User: The target is 8-oxo-dGTP diphosphatase from Parafannyhessea umbonata.

Target sequence: MEAQSDRPVMRVVAAVIWRDDRVYAAQRGYGDMKDGWEFPGGKVEKGEAPEQALRREVREELGCELGGVFYLDTVEHDYDGFHLSMDVFACTPAAGEAPRSREHEAERWLTRDELLDMDWLPADRDVVMSLGMSWDEVFTEGRL

Starting minibinder: MSELMKKALEIAQDIIDALEKNPNATAEEIFKELKKIRKKHGNSKLAKFIVQFVKILVRSFKDEDHLPKILIKLLKNMLKSEWLKEFLEKRAQ

In silico complex, binder last:
């Protein structure tokens, strides 16, 4: 019996922050996946809508308020001991805002082509592939 | 030309065939067909990504008339994109 119905599910959000036809990515500085690249985010708290969690996590990690937010997809991934369910949002910084990580080892603004050159965490790898295929349809001024 | 591109076209043709078979399909009906198509291609990562692309399009254009026709057009455009060609070339290395 494969562990298709792991009881523990971790609900998280991830922000794909777009500016000047680039997306923001950050490199983990600690933990089991140290040095892997990810889109910023974190856990959805009890009673919190996913978009509220997104704005809170970006504010907390990056000191940045978000403007437009567009739900992109949900990525499911099985880790040891839990199942990750990650709601992914394309978004923009609010006017005059810029993300700056206090916690990550490194940060980069990536073009669509550069997405393929990074050492992504497993779940974020799936985001990158979908995002790259749908770039032109997601990142338009009218949608965000 | 490449074997990965041939596979991508095969997966996309399954989606196009399903959409043409039900040109008045609702978003819900389309998601149901996409689930069947993904299952048909098993563990193919390429099938996962192409199906995800079409799911994004369904959500983006859910309020449009003739949703299947719009999806077919955009899927064909993605198959011709330079990004996909570069992606598949890198994976063939």

Advisor: Every structure and binding effect discussed here is a computed prediction, not a measurement.

User: Could changing the binder's K to E at position 48, I to F at 56, S to D at 60 and L to F at 84 weaken the predicted interaction?

Advisor: Yes, it is expected to weaken greatly. No reliable complex is predicted, so blame is hard to assign. Binder K48 originally forms a salt bridge with target D126, which glutamate would probably repel, and a ring replacing I56 may crowd target L72 and S134. The starting design remains the template for further changes.

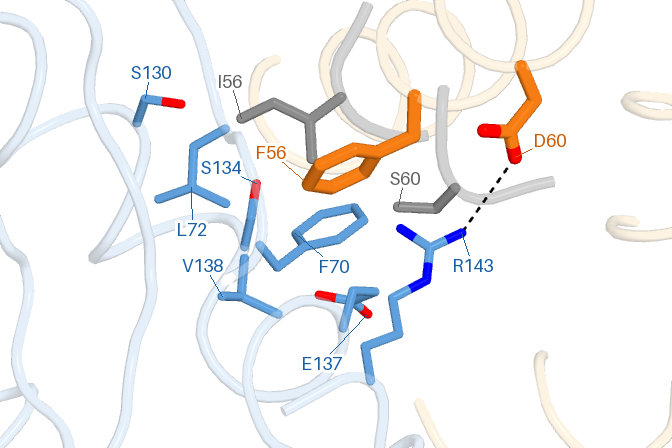
I to F at position 56 and S to D at 60 near target F70, L72, S134 and R143, with old side chains gray, new ones orange and target residues blue. Only one of the repeated predictions is pictured each time, with dashes for its possible hydrogen bonds; some don't hold up in repeat predictions, and the text doesn't count them.

User: For higher predicted affinity, is it worth synthesizing R to E at position 59, P to S at 68, W to R at 83 and F to P at 87?

Advisor: No, this variant is predicted to bind far worse, and it has no dependable placement. It removes two rings that rest on target L116, plus an arginine that holds the target's L72 backbone. Proline may also disrupt the binder's helix 5.

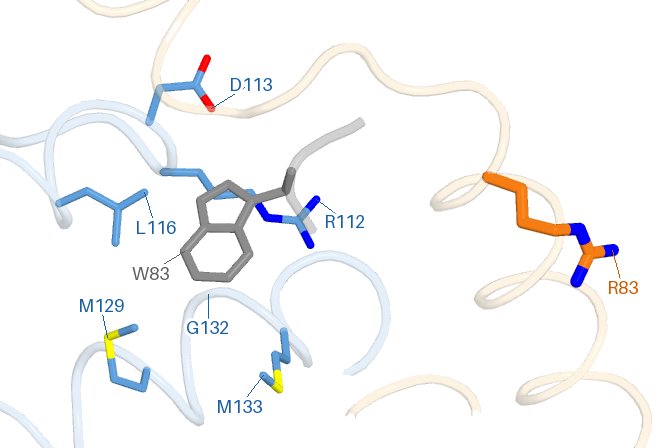
W to R at position 83, overlaid on the earlier pose beside target R112, L116 and M133.

User: Is F to L at position 53 with F to M at 87 expected to strengthen binding?

Advisor: Yes, the predicted gain is large, and this becomes the template. Both positions keep their partners: target M133 and S134 for L53, target L116 and M129 for M87. Elsewhere, binder K48 gains a hydrogen bond to the target's E76 backbone, though a few other contacts go. Slimmer side chains may let the helices settle better, but neither change can be credited alone.

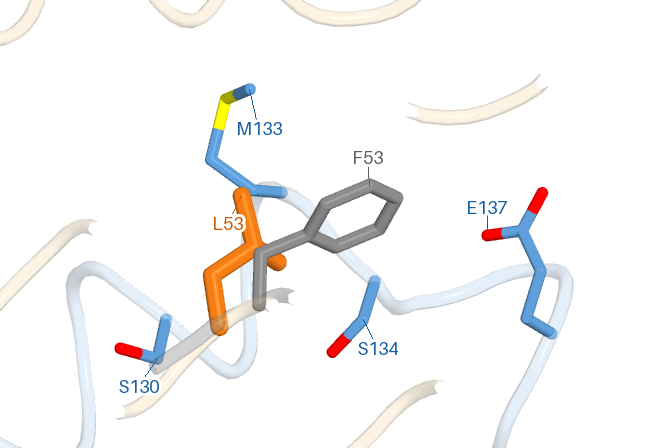
F to L at position 53, with target M133 and S134.

User: Could S to M at position 81 weaken the modelled interaction?

Advisor: Yes, a large loss is predicted. Binder S81 sits in a loop and only grazes target M133. With methionine, no convincing complex emerges, perhaps because the loop needs a small or polar residue.

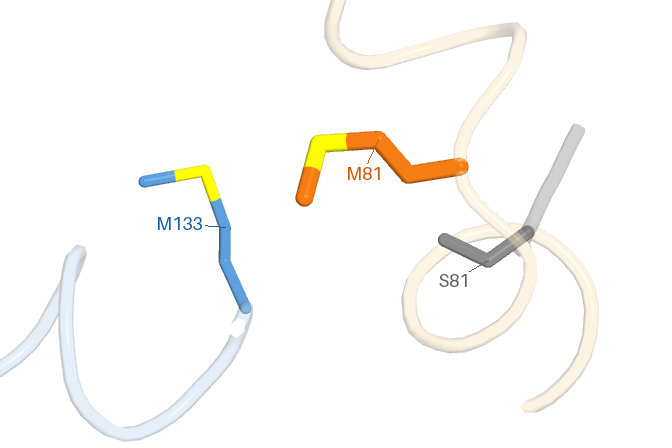
S to M at position 81, beside target M133.

User: Is R to Y at position 59 worth making to raise predicted affinity?

Advisor: No, it is expected to bind much worse. From helix 3, R59 lies against target F70 and Y71, hydrogen-bonds to the L72 backbone and forms a salt bridge with D73. Tyrosine keeps only the Y71 contact, and binder Q52 also lets go of target D73. This strand seems to suit arginine's reach and charge.

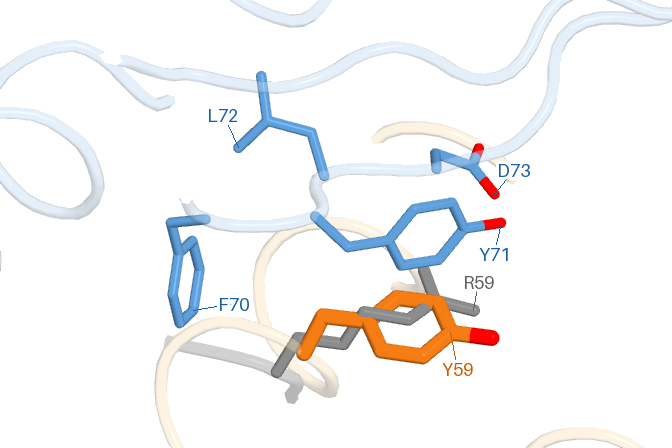
R to Y at position 59, with target F70 through D73.

User: Is F to Y at position 49 predicted to strengthen binding?

Advisor: No, it is modelled as about neutral, so the template keeps F49. That helix 3 ring touches target M129, S130 and M133. Tyrosine retains M129 and trades the others for packing and a hydrogen bond with target D126, which may be an even exchange.

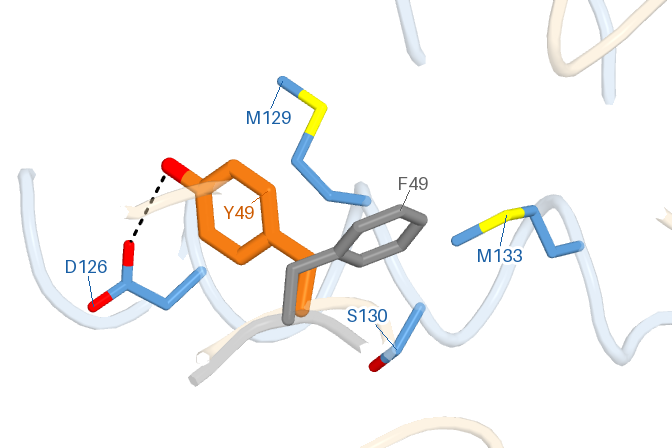
F to Y at position 49, with target D126, M129, S130 and M133.

User: Could R to G at position 59 weaken the predicted interaction?

Advisor: Yes, a severe loss is expected, and the binder's placement becomes uncertain. Glycine has no side chain to replace arginine's contacts with target F70 through D73, and its flexibility may also destabilize helix 3.

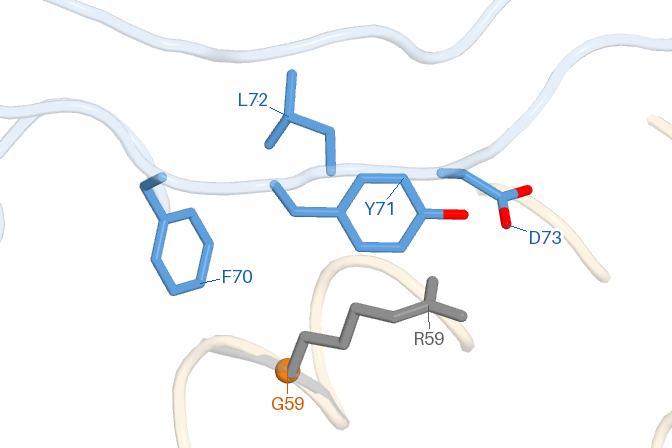
R to G at position 59, overlaid on the earlier pose beside target F70 through D73.

User: Would you synthesize R to H at position 38, R to M at 59, M to Y at 78 and K to L at 90 for higher expected affinity?

Advisor: No, it is predicted to bind worse. Binder M59 and L90 still touch the target, but these positions lose their salt bridges to target D73 and D117. That may outweigh the new hydrogen bond from Y78, on helix 4, to target E137. Position 38 makes no lasting contact either way.

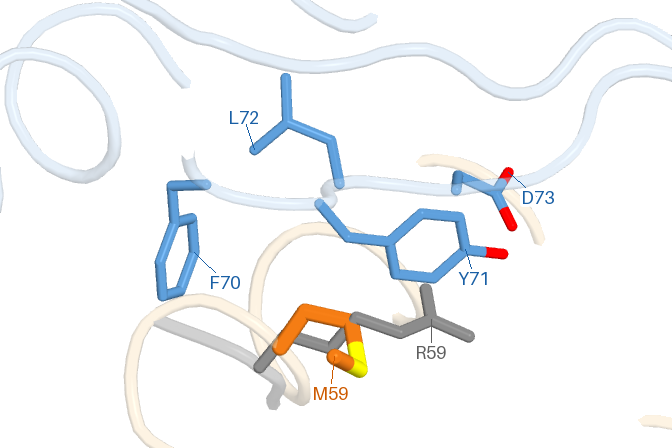
R to M at position 59, with target F70 through D73.

User: Are F to M at position 49, Q to W at 52, K to Y at 55 and W to I at 83 expected to strengthen binding?

Advisor: No, together they are predicted to weaken it sharply, leaving no trustworthy structure. In the template, Q52 hydrogen-bonds to target D73 and S130, K55 pairs with D73, and W83 covers a broad patch including target L116 and M133. Losing any of these could matter.

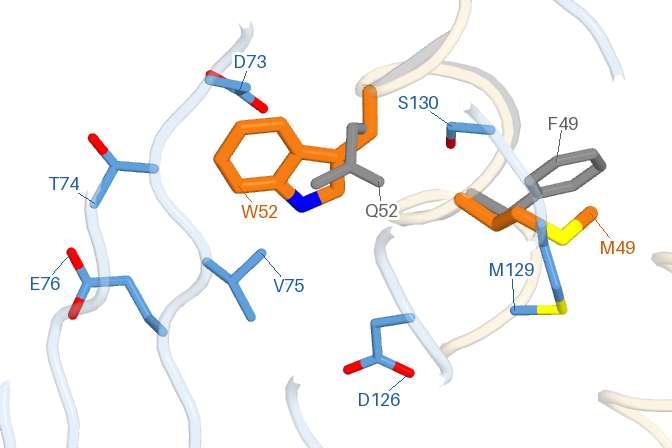
Q to W at position 52 and F to M at 49, overlaid on the earlier pose near target D73, M129 and S130.

User: Could S to I at position 81 weaken the modelled interaction?

Advisor: Yes, a steep drop is expected, with no well-defined complex. Serine's faint contact with target M133 hardly explains it. Since methionine fares similarly, this binder loop may not tolerate larger hydrophobic residues.

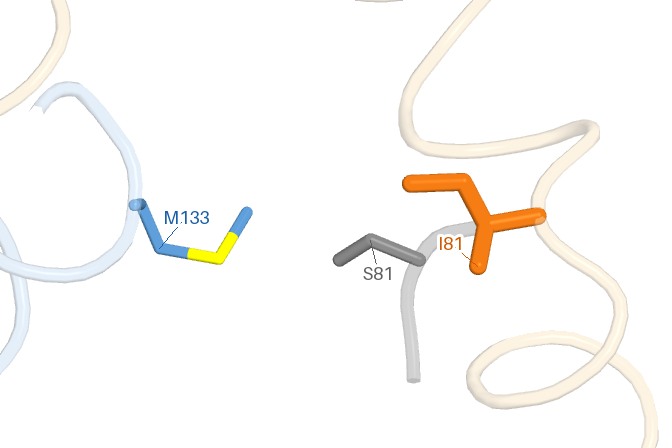
S to I at position 81, overlaid on the earlier pose beside target M133.

User: Is F to I at position 49 worth synthesizing, going by predicted affinity?

Advisor: Yes, it is predicted to bind better and becomes the template. Isoleucine stays against target M129 and S130, giving up the M133 contact and a backbone hydrogen bond to S130. It may simply fit more comfortably, but the contacts do not explain the gain.

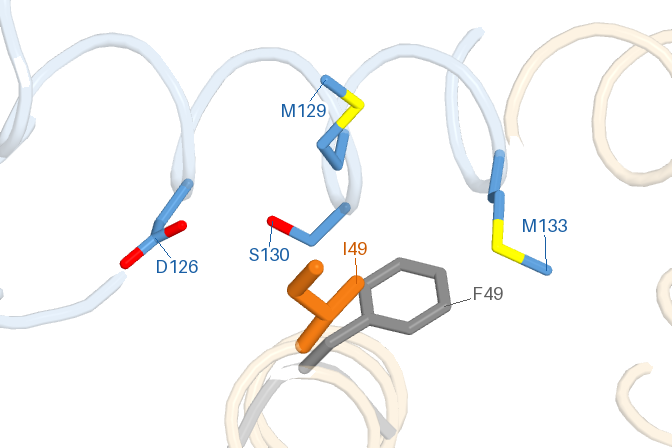
F to I at position 49, with target M129, S130 and M133.

User: Is S to Q at position 60 expected to strengthen binding?

Advisor: No, it is predicted to weaken it greatly. This helix 3 position keeps its backbone hydrogen bond to target R143, and glutamine adds another while touching target F70 and V138. However, binder Q52 loses its hydrogen bond to target D73. The extra bulk may nudge the helix out of place.

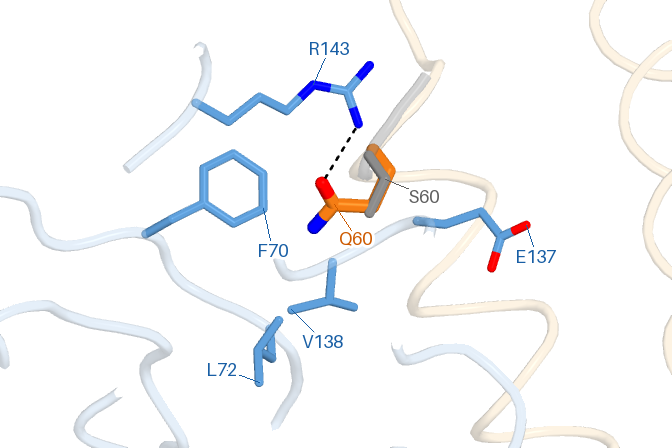
S to Q at position 60, with target F70, V138 and R143.

User: Could K to H at position 55 with I to M at 56 weaken the predicted interaction?

Advisor: Yes, the computed loss is large. Histidine, usually uncharged, replaces lysine's salt bridge to target D73 with a hydrogen bond and packing. Methionine reaches beyond target L72 to D73 and S130. Either lost charge or crowding along helix 3 could be responsible.

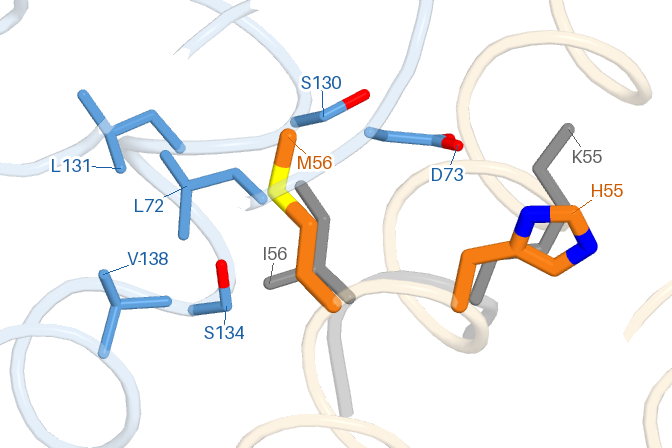
I to M at position 56 and K to H at 55, with target L72, D73 and S130.

User: Is R to E at position 59 worth making on its own to improve predicted affinity?

Advisor: No, it is expected to bind far worse, with no reliable bound arrangement. Arginine's salt bridge to target D73 would give way to two neighboring negative charges, which plausibly repel. Tyrosine and glycine also fare poorly here, so losing arginine's contacts may be enough.

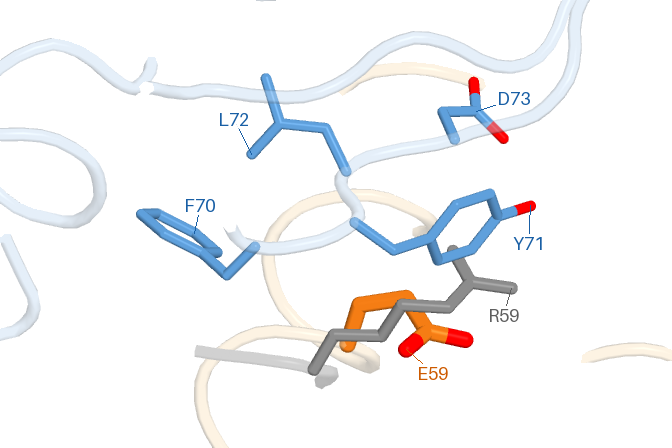
R to E at position 59, with target F70 through D73.

User: Is M to I at position 87 expected to strengthen binding?

Advisor: No, it is predicted to weaken it drastically. On helix 5, M87 spans target L116 and M129, whereas isoleucine reaches only L116. Binder K90 also loses its salt bridge to target D117. Methionine's longer, unbranched chain seems better shaped for this patch.

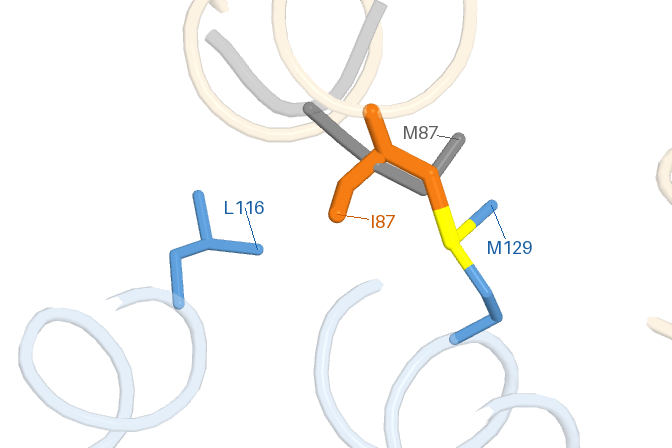
M to I at position 87, with target L116 and M129.

User: Could K to Y at position 48 weaken the modelled interaction?

Advisor: Yes, a large loss is predicted. From helix 3, lysine links two parts of the target, hydrogen-bonding to the E76 backbone and pairing with D126. Tyrosine merely leans on D126, and binder Q52 loses contacts with target D73 and S130. The charged tip appears important here.

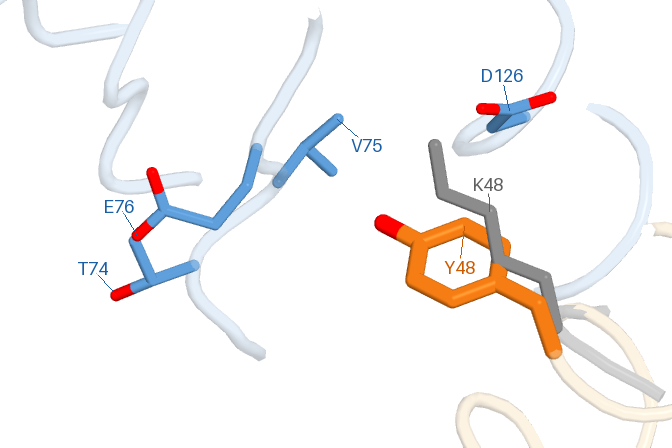
K to Y at position 48, with target E76 and D126.

User: Is I to W at position 49 worth synthesizing for higher predicted affinity?

Advisor: Yes, it is expected to bind better, and it becomes the template. Tryptophan keeps target M129, leaves S130, and both packs against and hydrogen-bonds to D126. Tyrosine reaches the same partners without a predicted gain over phenylalanine, so the larger ring's fit may matter more than the hydrogen bond alone.

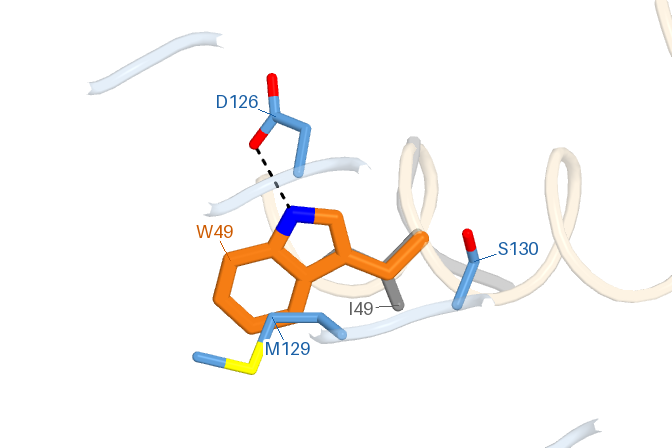
I to W at position 49, with target D126, M129 and S130.

User: Are K to R at position 55, S to A at 60, L to F at 84 and R to E at 91 expected to strengthen binding?

Advisor: Yes, a gain is predicted, and all four enter the template. Binder R55 preserves the salt bridge to target D73, and A60 the backbone hydrogen bond to target R143. On helix 5, F84 rests against target M133, which leucine only brushes, and E91 pairs with target R125, where arginine has no steady partner. These additions may outweigh binder K45 now lying near the like-charged R125, though no single change is isolated.

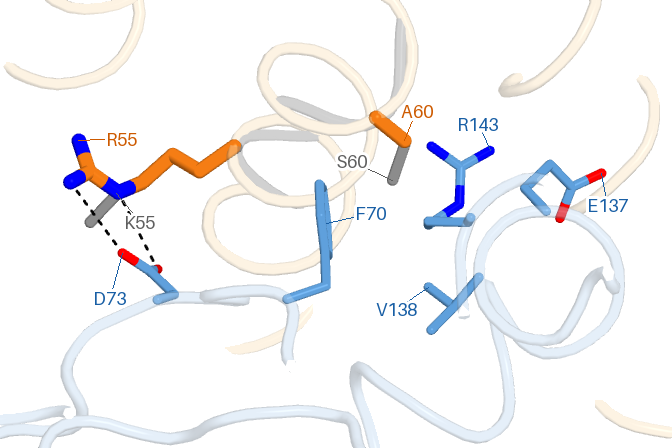
S to A at position 60 and K to R at 55, with target F70, D73 and R143.

User: Could W to Y at position 83 weaken the modelled interaction?

Advisor: Unlikely; predicted binding stays similar, and the template keeps W83. Tyrosine covers much the same patch, including target R112, L116, G132 and M133. It exchanges target M129 for L115 and hydrogen-bonds to the backbone of V128 instead of R112. Either aromatic donor seems to suit this site.

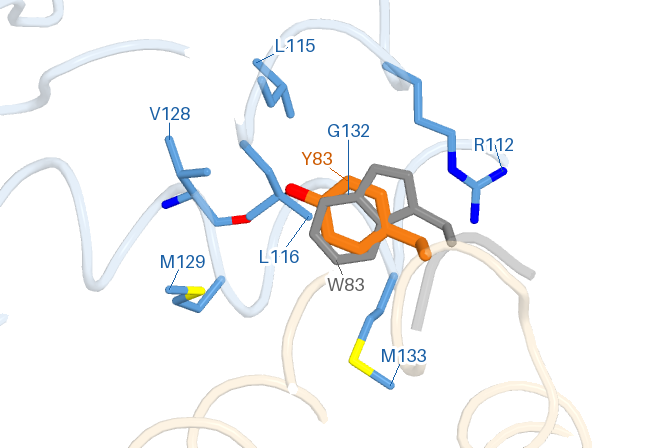
W to Y at position 83, with target R112, L115, L116, V128 and M133.

User: Which design comes out best overall?

Advisor: The current template, which is predicted to bind far better than the start, with a confidently modelled interface. It carries W49, L53, R55, A60, F84, M87 and E91.

Its sequence: MSELMKKALEIAQDIIDALEKNPNATAEEIFKELKKIRKKHGNSKLAKWIVQLVRILVRAFKDEDHLPKILIKLLKNMLKSEWFKEMLEKEAQ

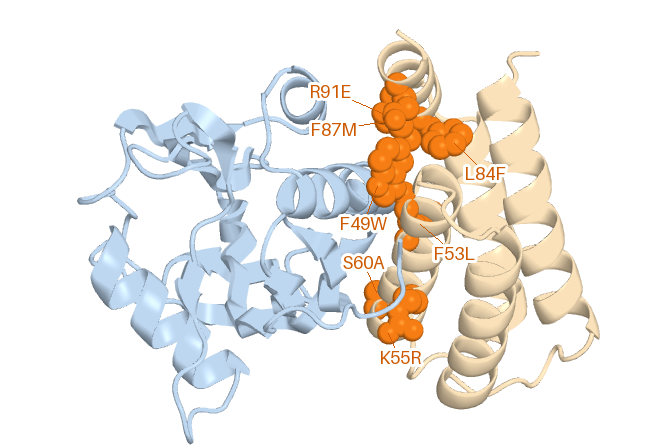
The whole final complex, with the target pale blue, the binder pale orange and side chains that differ from the start as orange spheres.

User: What does this target want from a binder?

Advisor: The predictions favor hydrophobic packing on target L116, M129 and M133, bordered by complementary charges. On binder helix 3, that means K48 facing target D126, with R59 and a positive residue at 55 facing target D73. Tryptophan does best at 49, alongside Q52, L53 and I56. On helix 5, they favor tryptophan or tyrosine at 83 and flexible methionine at 87, with K90 and E91 pairing with target D117 and R125. Support for L53, R55, A60, F84 and E91 comes only from combined changes.

The predictions argue against replacing binder R59 or K48, putting isoleucine at 87, or enlarging the small residues at 60 and 81. Added contacts alone do not ensure better predicted binding.